The target was a nuclear transport factor 2 family protein from Pseudomonadota.

Target sequence: MAHSADSRIEAATEYFRRIDRGDPTILDLFTDDVEVYFPKFGVGYGKAEFMELAKGLMGSLKSIRHDIDRLTFHVAGDHVIVEGFESGVMADGTPWPIEGRSEGRFANVFAFDGDLIRRLYIYADPDFASTHEERFLWGDKVRMSKDWKR

Starting minibinder sequence: SNRERRRRLIRQIRERITANPDEPLTDEQLAEIRRLQAELAEAIAAADDDDADDALALDFYIFQLNKRLANQ

Predicted starting complex, target first:
């Protein structure tokens, strides 16, 4: 079935694989009018604005990885919500997340038109290496989950 | 087809730009990447379909290559 939950989960998973390898055929996964959100970027409309976001992130990151084995999926109609963990290296060589400072936890909300992503809202901490944690520290340290690993 | 050629070029460029990311690109490697980018630009210009995605991919690869060179 072209619009089954399994095919949409696979599309969401393939999104992360293509992000991690810098593969612009990621655009094949989107409708032409895809809407994307990322903190501090705001909302972009269409594939060109998604690629603007991608260039902006690549300017600040040397690499990013999504831990495919720890993705959690929640399906609600034509939406797939993904929780997971990401890691990487900042452009200056700093690896992240850093134990006690950041965890790399994220959520993505994918809305589908058929099997294509029509809307992608990304809820992640844009301060990947916690260079600004003094403004947002709600305690004496960032508390890591029991199953945390980089 | 022209579309198949564009997609092969995209894959070839990606493989070369992302290979061995901690090593500087040699002059030979850089020349090959630039040749493939020029071939992709040529194939995009010759395309008679309404698919703009490959132009976005080329723009992304030009940016990505420039970034890698700035870090060498």
């Amino acid at each position: 079935m072209a619009h089954s939950a399994d095919s949409r989960i696979e599309a969401a998973t393939e999104y992360f694989r293509r992000i991690d390898r810098g593969d612009p055929t990621i655009l094949d996964l989107f409708t032409d009018d895809v809407e994307v959100y990322f903190p501090k970027f705001g909302v972009g409309y269409g594939k060109a604005e998604f690629m603007e976001l991608a260039k902006g992130l690549m300017g600040s990151l040397k690499s990013i990885r999504h831990d495919i084995d720890r993705l959690t999926f929640h399906v609600a109609g034509d939406h797939v919500i993904v929780e997971g963990f990401e890691s990487g290296v900042m452009a200056d060589g700093t690896p992240w997340p850093i134990e006690g400072r950041s965890e790399g936890r994220f959520a993505n909300v994918f809305a589908f038109d058929g099997d294509l992503i029509r809307r992608l809202y990304i809820y992640a901490d844009p301060d990947f290496a916690s260079t600004h944690e003094e403004r947002f520290l709600w305690g004496d340290k960032v508390r890591m989950s029991k199953d945390w690993k980089r | 087809s022209n579309r198949e050629r564009r997609r092969r070029l995209i894959r070839q460029i990606r493989e070369r730009i992302t290979a061995n990311p901690d090593e500087p690109l040699t002059d030979e490697q850089l020349a090959e990447i630039r040749r493939l980018q020029a071939e992709l630009a040529e194939a995009i210009a010759a395309a008679d379909d309404d698919d703009a995605d490959d132009a976005l991919a080329l723009d992304f690869y030009i940016f990505q290559l420039n970034k890698r060179l700035a870090n060498q």

All structures and outcomes were computed from predicted binding interfaces rather than measured.

## Mutant 1

With D to E at position 22, the binder came out about level with the starting sequence in predicted binding. Neither acidic side chain made a steady target contact from this loop, which probably explains the indifference. The starting design remained the parent sequence.

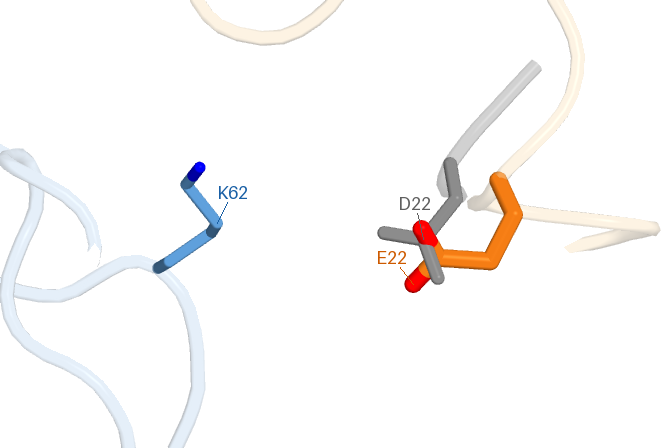
D to E at binder position 22, with the old side chain in gray, the new one in orange and target K62 in blue. Each close-up shows one of several predicted models, with close polar atoms joined by dashes; a bond that most other predictions lack is treated as absent in the text.

## Mutant 2

Once T to Y at position 18 and D to E at position 53 were in the sequence, predicted affinity was far lower. Binder residue 18, in helix 1, only grazed the target in either form. In helix 3, E53 kept the aspartate's packing against target L27 and K47 and its salt bridge to K47. These contacts did not explain the loss.

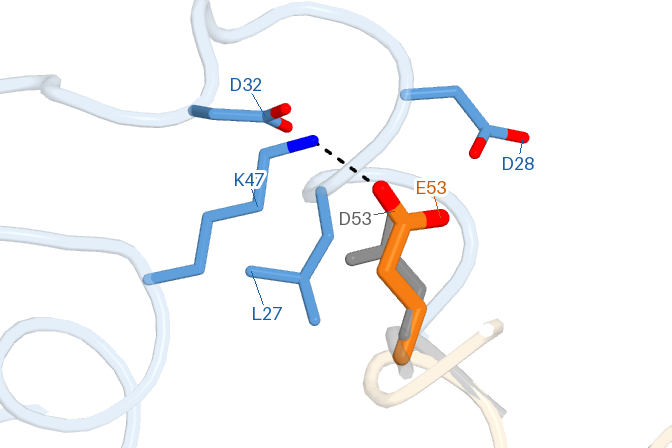
D to E at position 53, with target L27, D28, D32 and K47.

## Mutant 3

Computed affinity following F to E at position 60 turned out far lower. From helix 3, binder F60 had rested against target M51, A54, K55 and M58, whereas the mutant could not be placed reliably. A carboxylate was probably too costly to bury against this largely nonpolar patch.

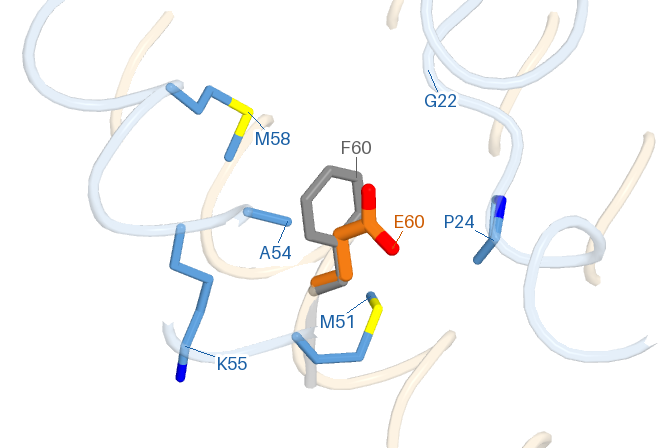
F to E at position 60, overlaid on the parent pose, with target M51, A54, K55 and M58.

## Mutant 4

For D to E at position 53 alone, the prediction was that binding fell steeply. Binder D53 had paired with target K47 close to the acidic D28 and D32, but the mutant had no dependable binding geometry. An extra methylene may have positioned the charge poorly among these neighbours, and could account for the loss in mutant 2.

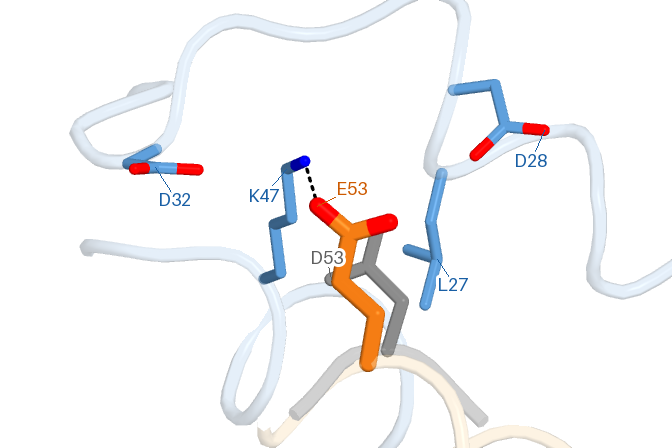
D to E at position 53, with target L27, D28, D32 and K47.

## Mutant 5

With R to K at position 7 and F to W at position 63, modelled binding came out behind the parent sequence. Binder residue 7 lost its salt bridge to target D28. W63 kept the packing against target K55 and M58 and added G59, while binder F60 lost contact with K55. The missing salt bridge was a plausible cause, but neither replacement was tested alone.

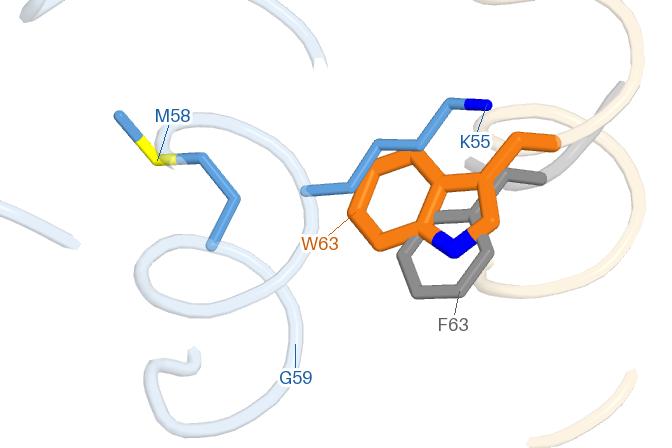
F to W at position 63, with target K55, M58 and G59.

## Mutant 6

Once R to H at position 14 and Q to M at position 64 were present, predicted affinity was higher. Binder H14 lay against target R21 and D23, giving up arginine's salt bridge to D23 but removing a positive charge beside R21. M64 met target M58 as glutamine had, with a less polar side chain. Either change could have helped, and both entered the parent sequence.

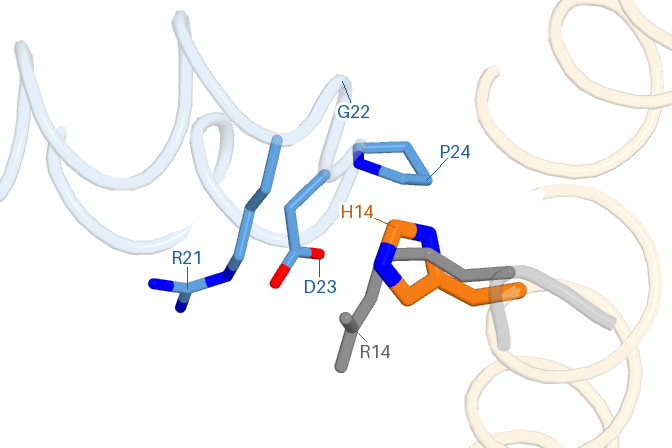
R to H at position 14, with target R21, G22, D23 and P24.

## Mutant 7

Modelled affinity following I to H at position 10 and F to I at position 60 proved far lower. Binder I10 had only brushed target T25, whereas F60 had covered target P24, M51, A54, K55 and M58. The mutant's placement was uncertain. Beta-branched isoleucine may have fitted that patch badly, although the histidine could also have contributed.

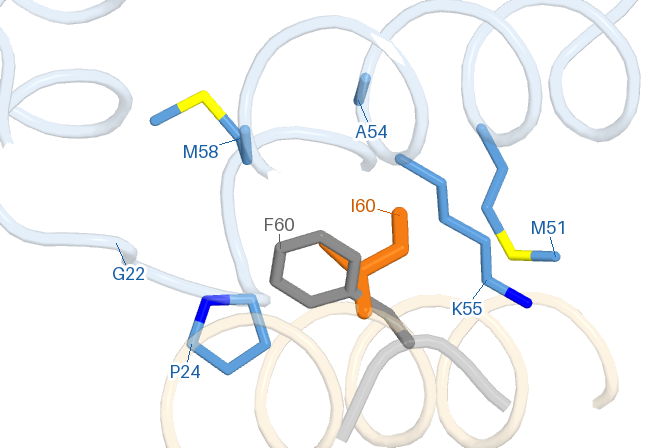
F to I at position 60, with target P24, M51, A54, K55 and M58.

## Mutant 8

For Y to F at position 61, predicted binding was up. Both rings lay against target P24, so removing the hydroxyl may have suited this nonpolar contact. Binder H14 gained a hydrogen bond to the target R21 backbone, while binder D22 lost a salt bridge to target K62 and M64 lost contact with target M58. F61 was carried forward.

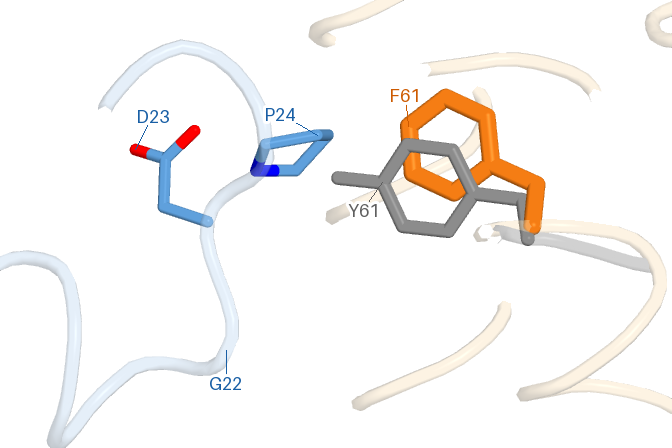
Y to F at position 61, with target G22, D23 and P24.

## Mutant 9

M to N at position 64 came out far behind the parent sequence in computed binding. Methionine had only skimmed target G22, whereas asparagine packed there and hydrogen-bonded to its backbone. Binder D53, however, lost contact with target L27, suggesting that the new bond came at the expense of fit elsewhere.

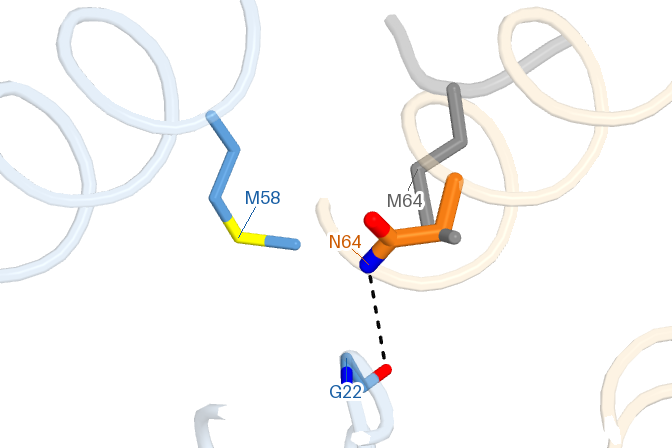
M to N at position 64, with target G22 and M58.

## Mutant 10

Once F to W at position 60 was introduced, expected affinity was much lower. The larger ring kept target P24, M51 and K55, also reached G22, A54 and M58, and hydrogen-bonded to the D23 backbone. Yet binder R7 lost its salt bridge to target D28, and D53 left target L27. The indole probably unsettled the rest of the interface.

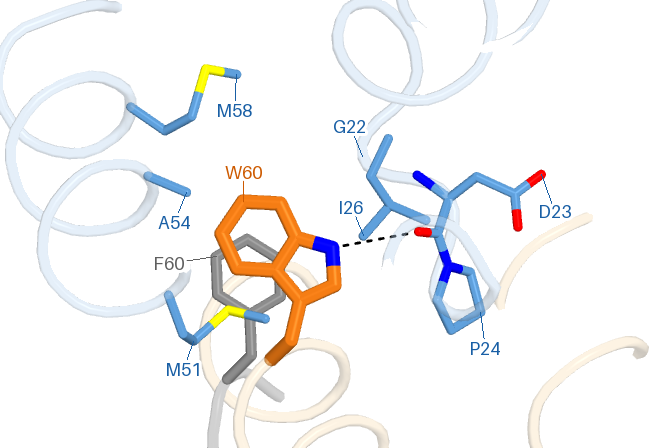
F to W at position 60, with target D23, P24, M51, A54 and M58.

## Mutant 11

Predicted affinity following E to R at position 4 and F to W at position 60 turned out far lower. Binder residue 4 had no persistent target contact with either charge. W60 again bonded to the target D23 backbone, and the same R7 and D53 contacts disappeared, pointing to tryptophan as the likely cause.

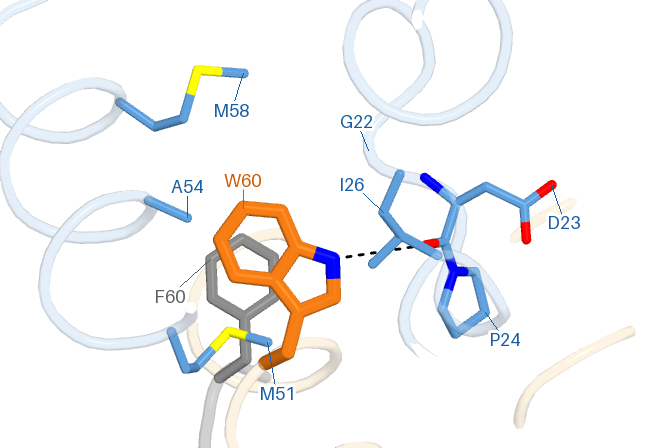
F to W at position 60 in the double mutant, with target D23, P24, M51, A54 and M58.

## Mutant 12

For H to N at position 14 with F to L at position 61, computed binding was essentially flat. Binder N14 kept the hydrogen bond to the target R21 backbone but lost histidine's other contacts, and L61 still met target P24. Binder I10 and M64 gained packing against target P24 and M58, respectively, perhaps compensating. Neither replacement was retained.

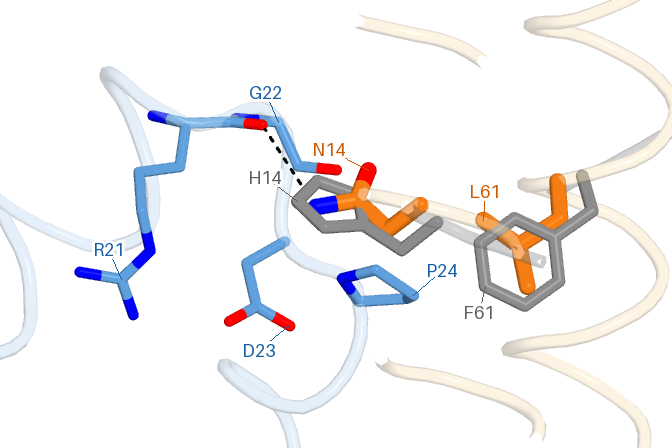
H to N at position 14 and F to L at position 61, with target R21, G22, D23 and P24.

## Mutant 13

With D to Y at position 53, predicted binding came out far behind the parent sequence. Tyrosine packed against target L27 and D28 and hydrogen-bonded to D28, but the salt bridge to target K47 was gone. That charge pair apparently mattered more than relief from the nearby acids.

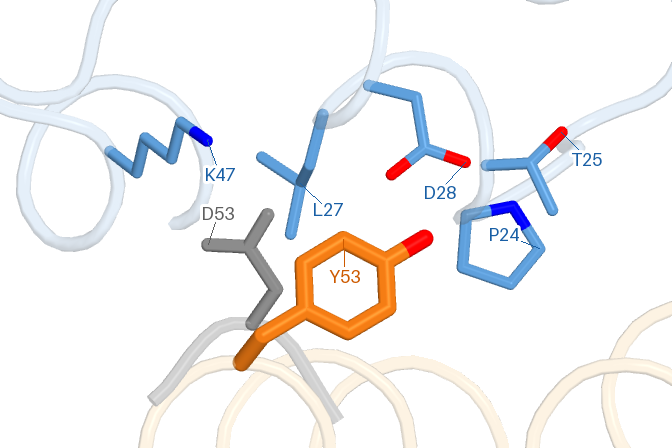
D to Y at position 53, with target L27, D28 and K47.

## Mutant 14

Once D to P at position 51 was in place, modelled affinity was higher. Neither residue steadily touched the target, so contacts offered no explanation. Proline may have stiffened the binder loop leading into helix 3, or removing a negative charge may have helped. P51 joined the parent sequence.

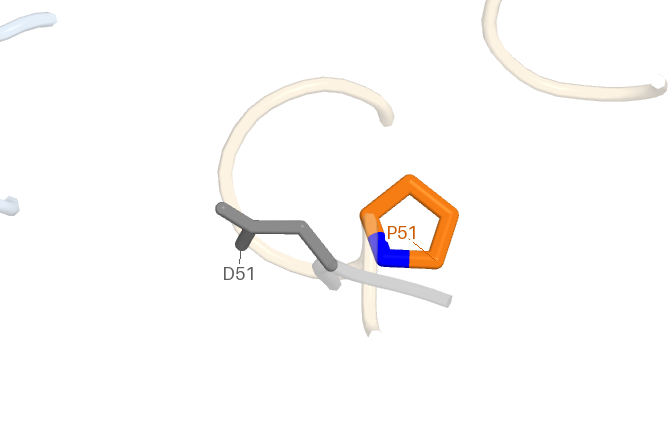
D to P at position 51, with no target residue near enough to be drawn.

## Mutant 15

Computed affinity following K to Y at position 67 proved far lower. Lysine had hydrogen-bonded to the backbone of target M58 and L61. Tyrosine instead bonded to the target I64 backbone and lay against G22, M58 and S63. The binder shifted, losing the R7 salt bridge and the H14 hydrogen bonds, which suggested that K67 helped hold it in register.

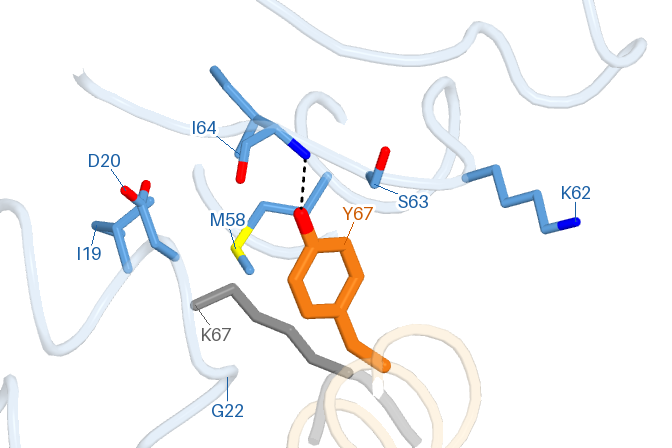
K to Y at position 67, with the parent binder overlaid on the new pose and target G22, M58, S63 and I64 shown.

## Mutant 16

For F to E at position 63, predicted binding was roughly unchanged. Glutamate preserved the packing against target K55 and M58, and binder M64 gained contacts with target G22 and M58. A ring therefore seemed dispensable at position 63. The parent sequence kept F63.

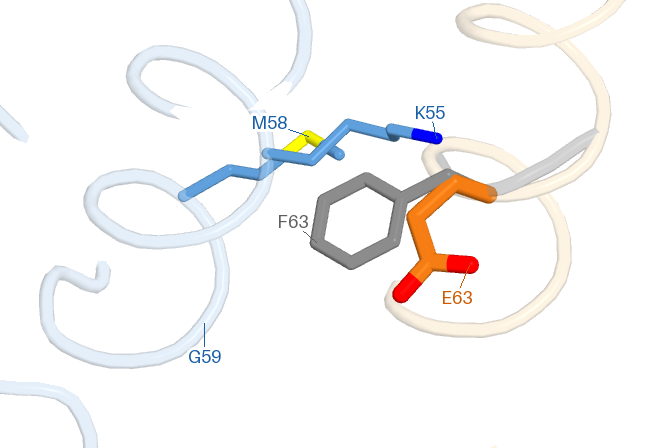
F to E at position 63, with target K55, M58 and G59.

## Mutant 17

D to W at position 53 came out far behind the parent sequence in modelled binding. Tryptophan spread over target P24, T25, L27 and D28 and hydrogen-bonded to D28, but no longer engaged K47. Binder F60 also lost contact with target P24. As with tyrosine, aromatic packing seemed a poor substitute for the short acid.

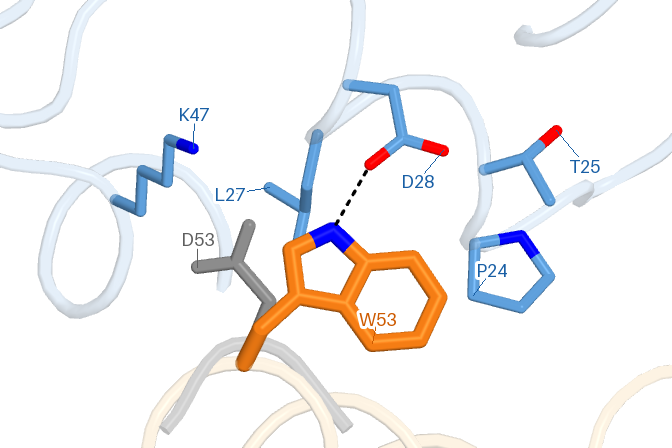
D to W at position 53, with target P24, T25, L27, D28 and K47.

## Mutant 18

Once F to L at position 60 was in the sequence, expected affinity was about the same. Leucine kept target P24, M51 and M58 but lost A54 and K55, while binder M64 picked up M58. Nonpolar character and shape apparently counted for more than aromaticity. F60 stayed in the parent sequence.

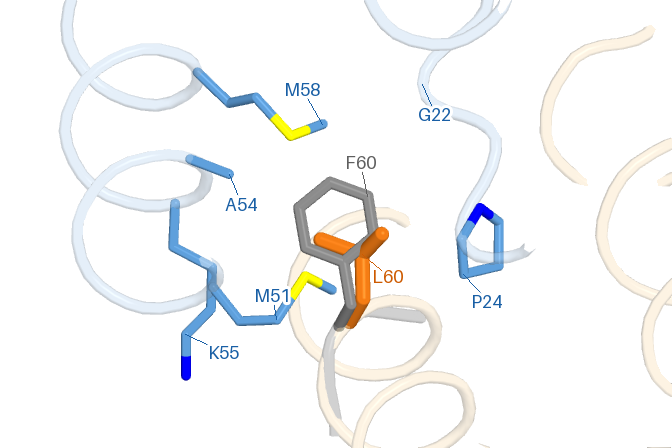
F to L at position 60, with target P24, M51, A54, K55 and M58.

## Mutant 19

Predicted affinity following I to Y at position 10 turned out lower. Isoleucine had lightly touched target P24 and T25, whereas tyrosine packed against T25. Binder H14 lost its hydrogen bond to target G22 and its contact with D23, so the ring may have crowded this neighbour one helical turn away.

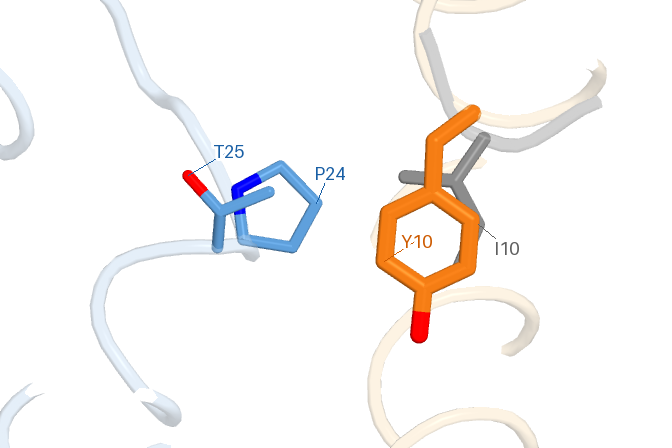
I to Y at position 10, with target P24 and T25.

## Final design and target preferences

The best design was mutant 14, which was predicted to bind far better than the start. It carried R to H at position 14, D to P at position 51, Y to F at position 61 and Q to M at position 64.

Final sequence: SNRERRRRLIRQIHERITANPDEPLTDEQLAEIRRLQAELAEAIAAADDDPADDALALDFFIFMLNKRLANQ

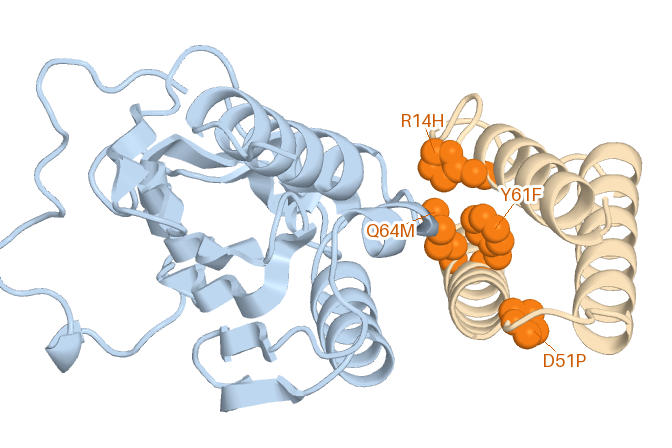
The final complex, with the target in pale blue, the binder in pale orange and side chains that differ from the start as orange spheres.

The predictions favored an interface carried mainly by binder helix 3. Position 53 called for aspartate, paired with target K47, over a longer acid or an aromatic ring. Position 60 needed a moderately sized hydrophobe, phenylalanine or leucine, against target P24, M51 and M58. Lysine was preferred to tyrosine at position 67, where it bonded to the target backbone. At position 61, phenylalanine suited target P24 better than tyrosine, while position 63 tolerated glutamate.

In helix 1, the favored arrangement paired binder R7 with target D28 and set H14 against the backbone of target R21 and G22, although the benefit of H14 was seen only together with M64. Proline was favored at loop position 51 without any steady target contact.

The predictions argued against glutamate or tryptophan at position 60, asparagine at position 64 and tyrosine at position 10. More generally, they favored preserving the existing fit across both helices over adding local contacts that displaced it.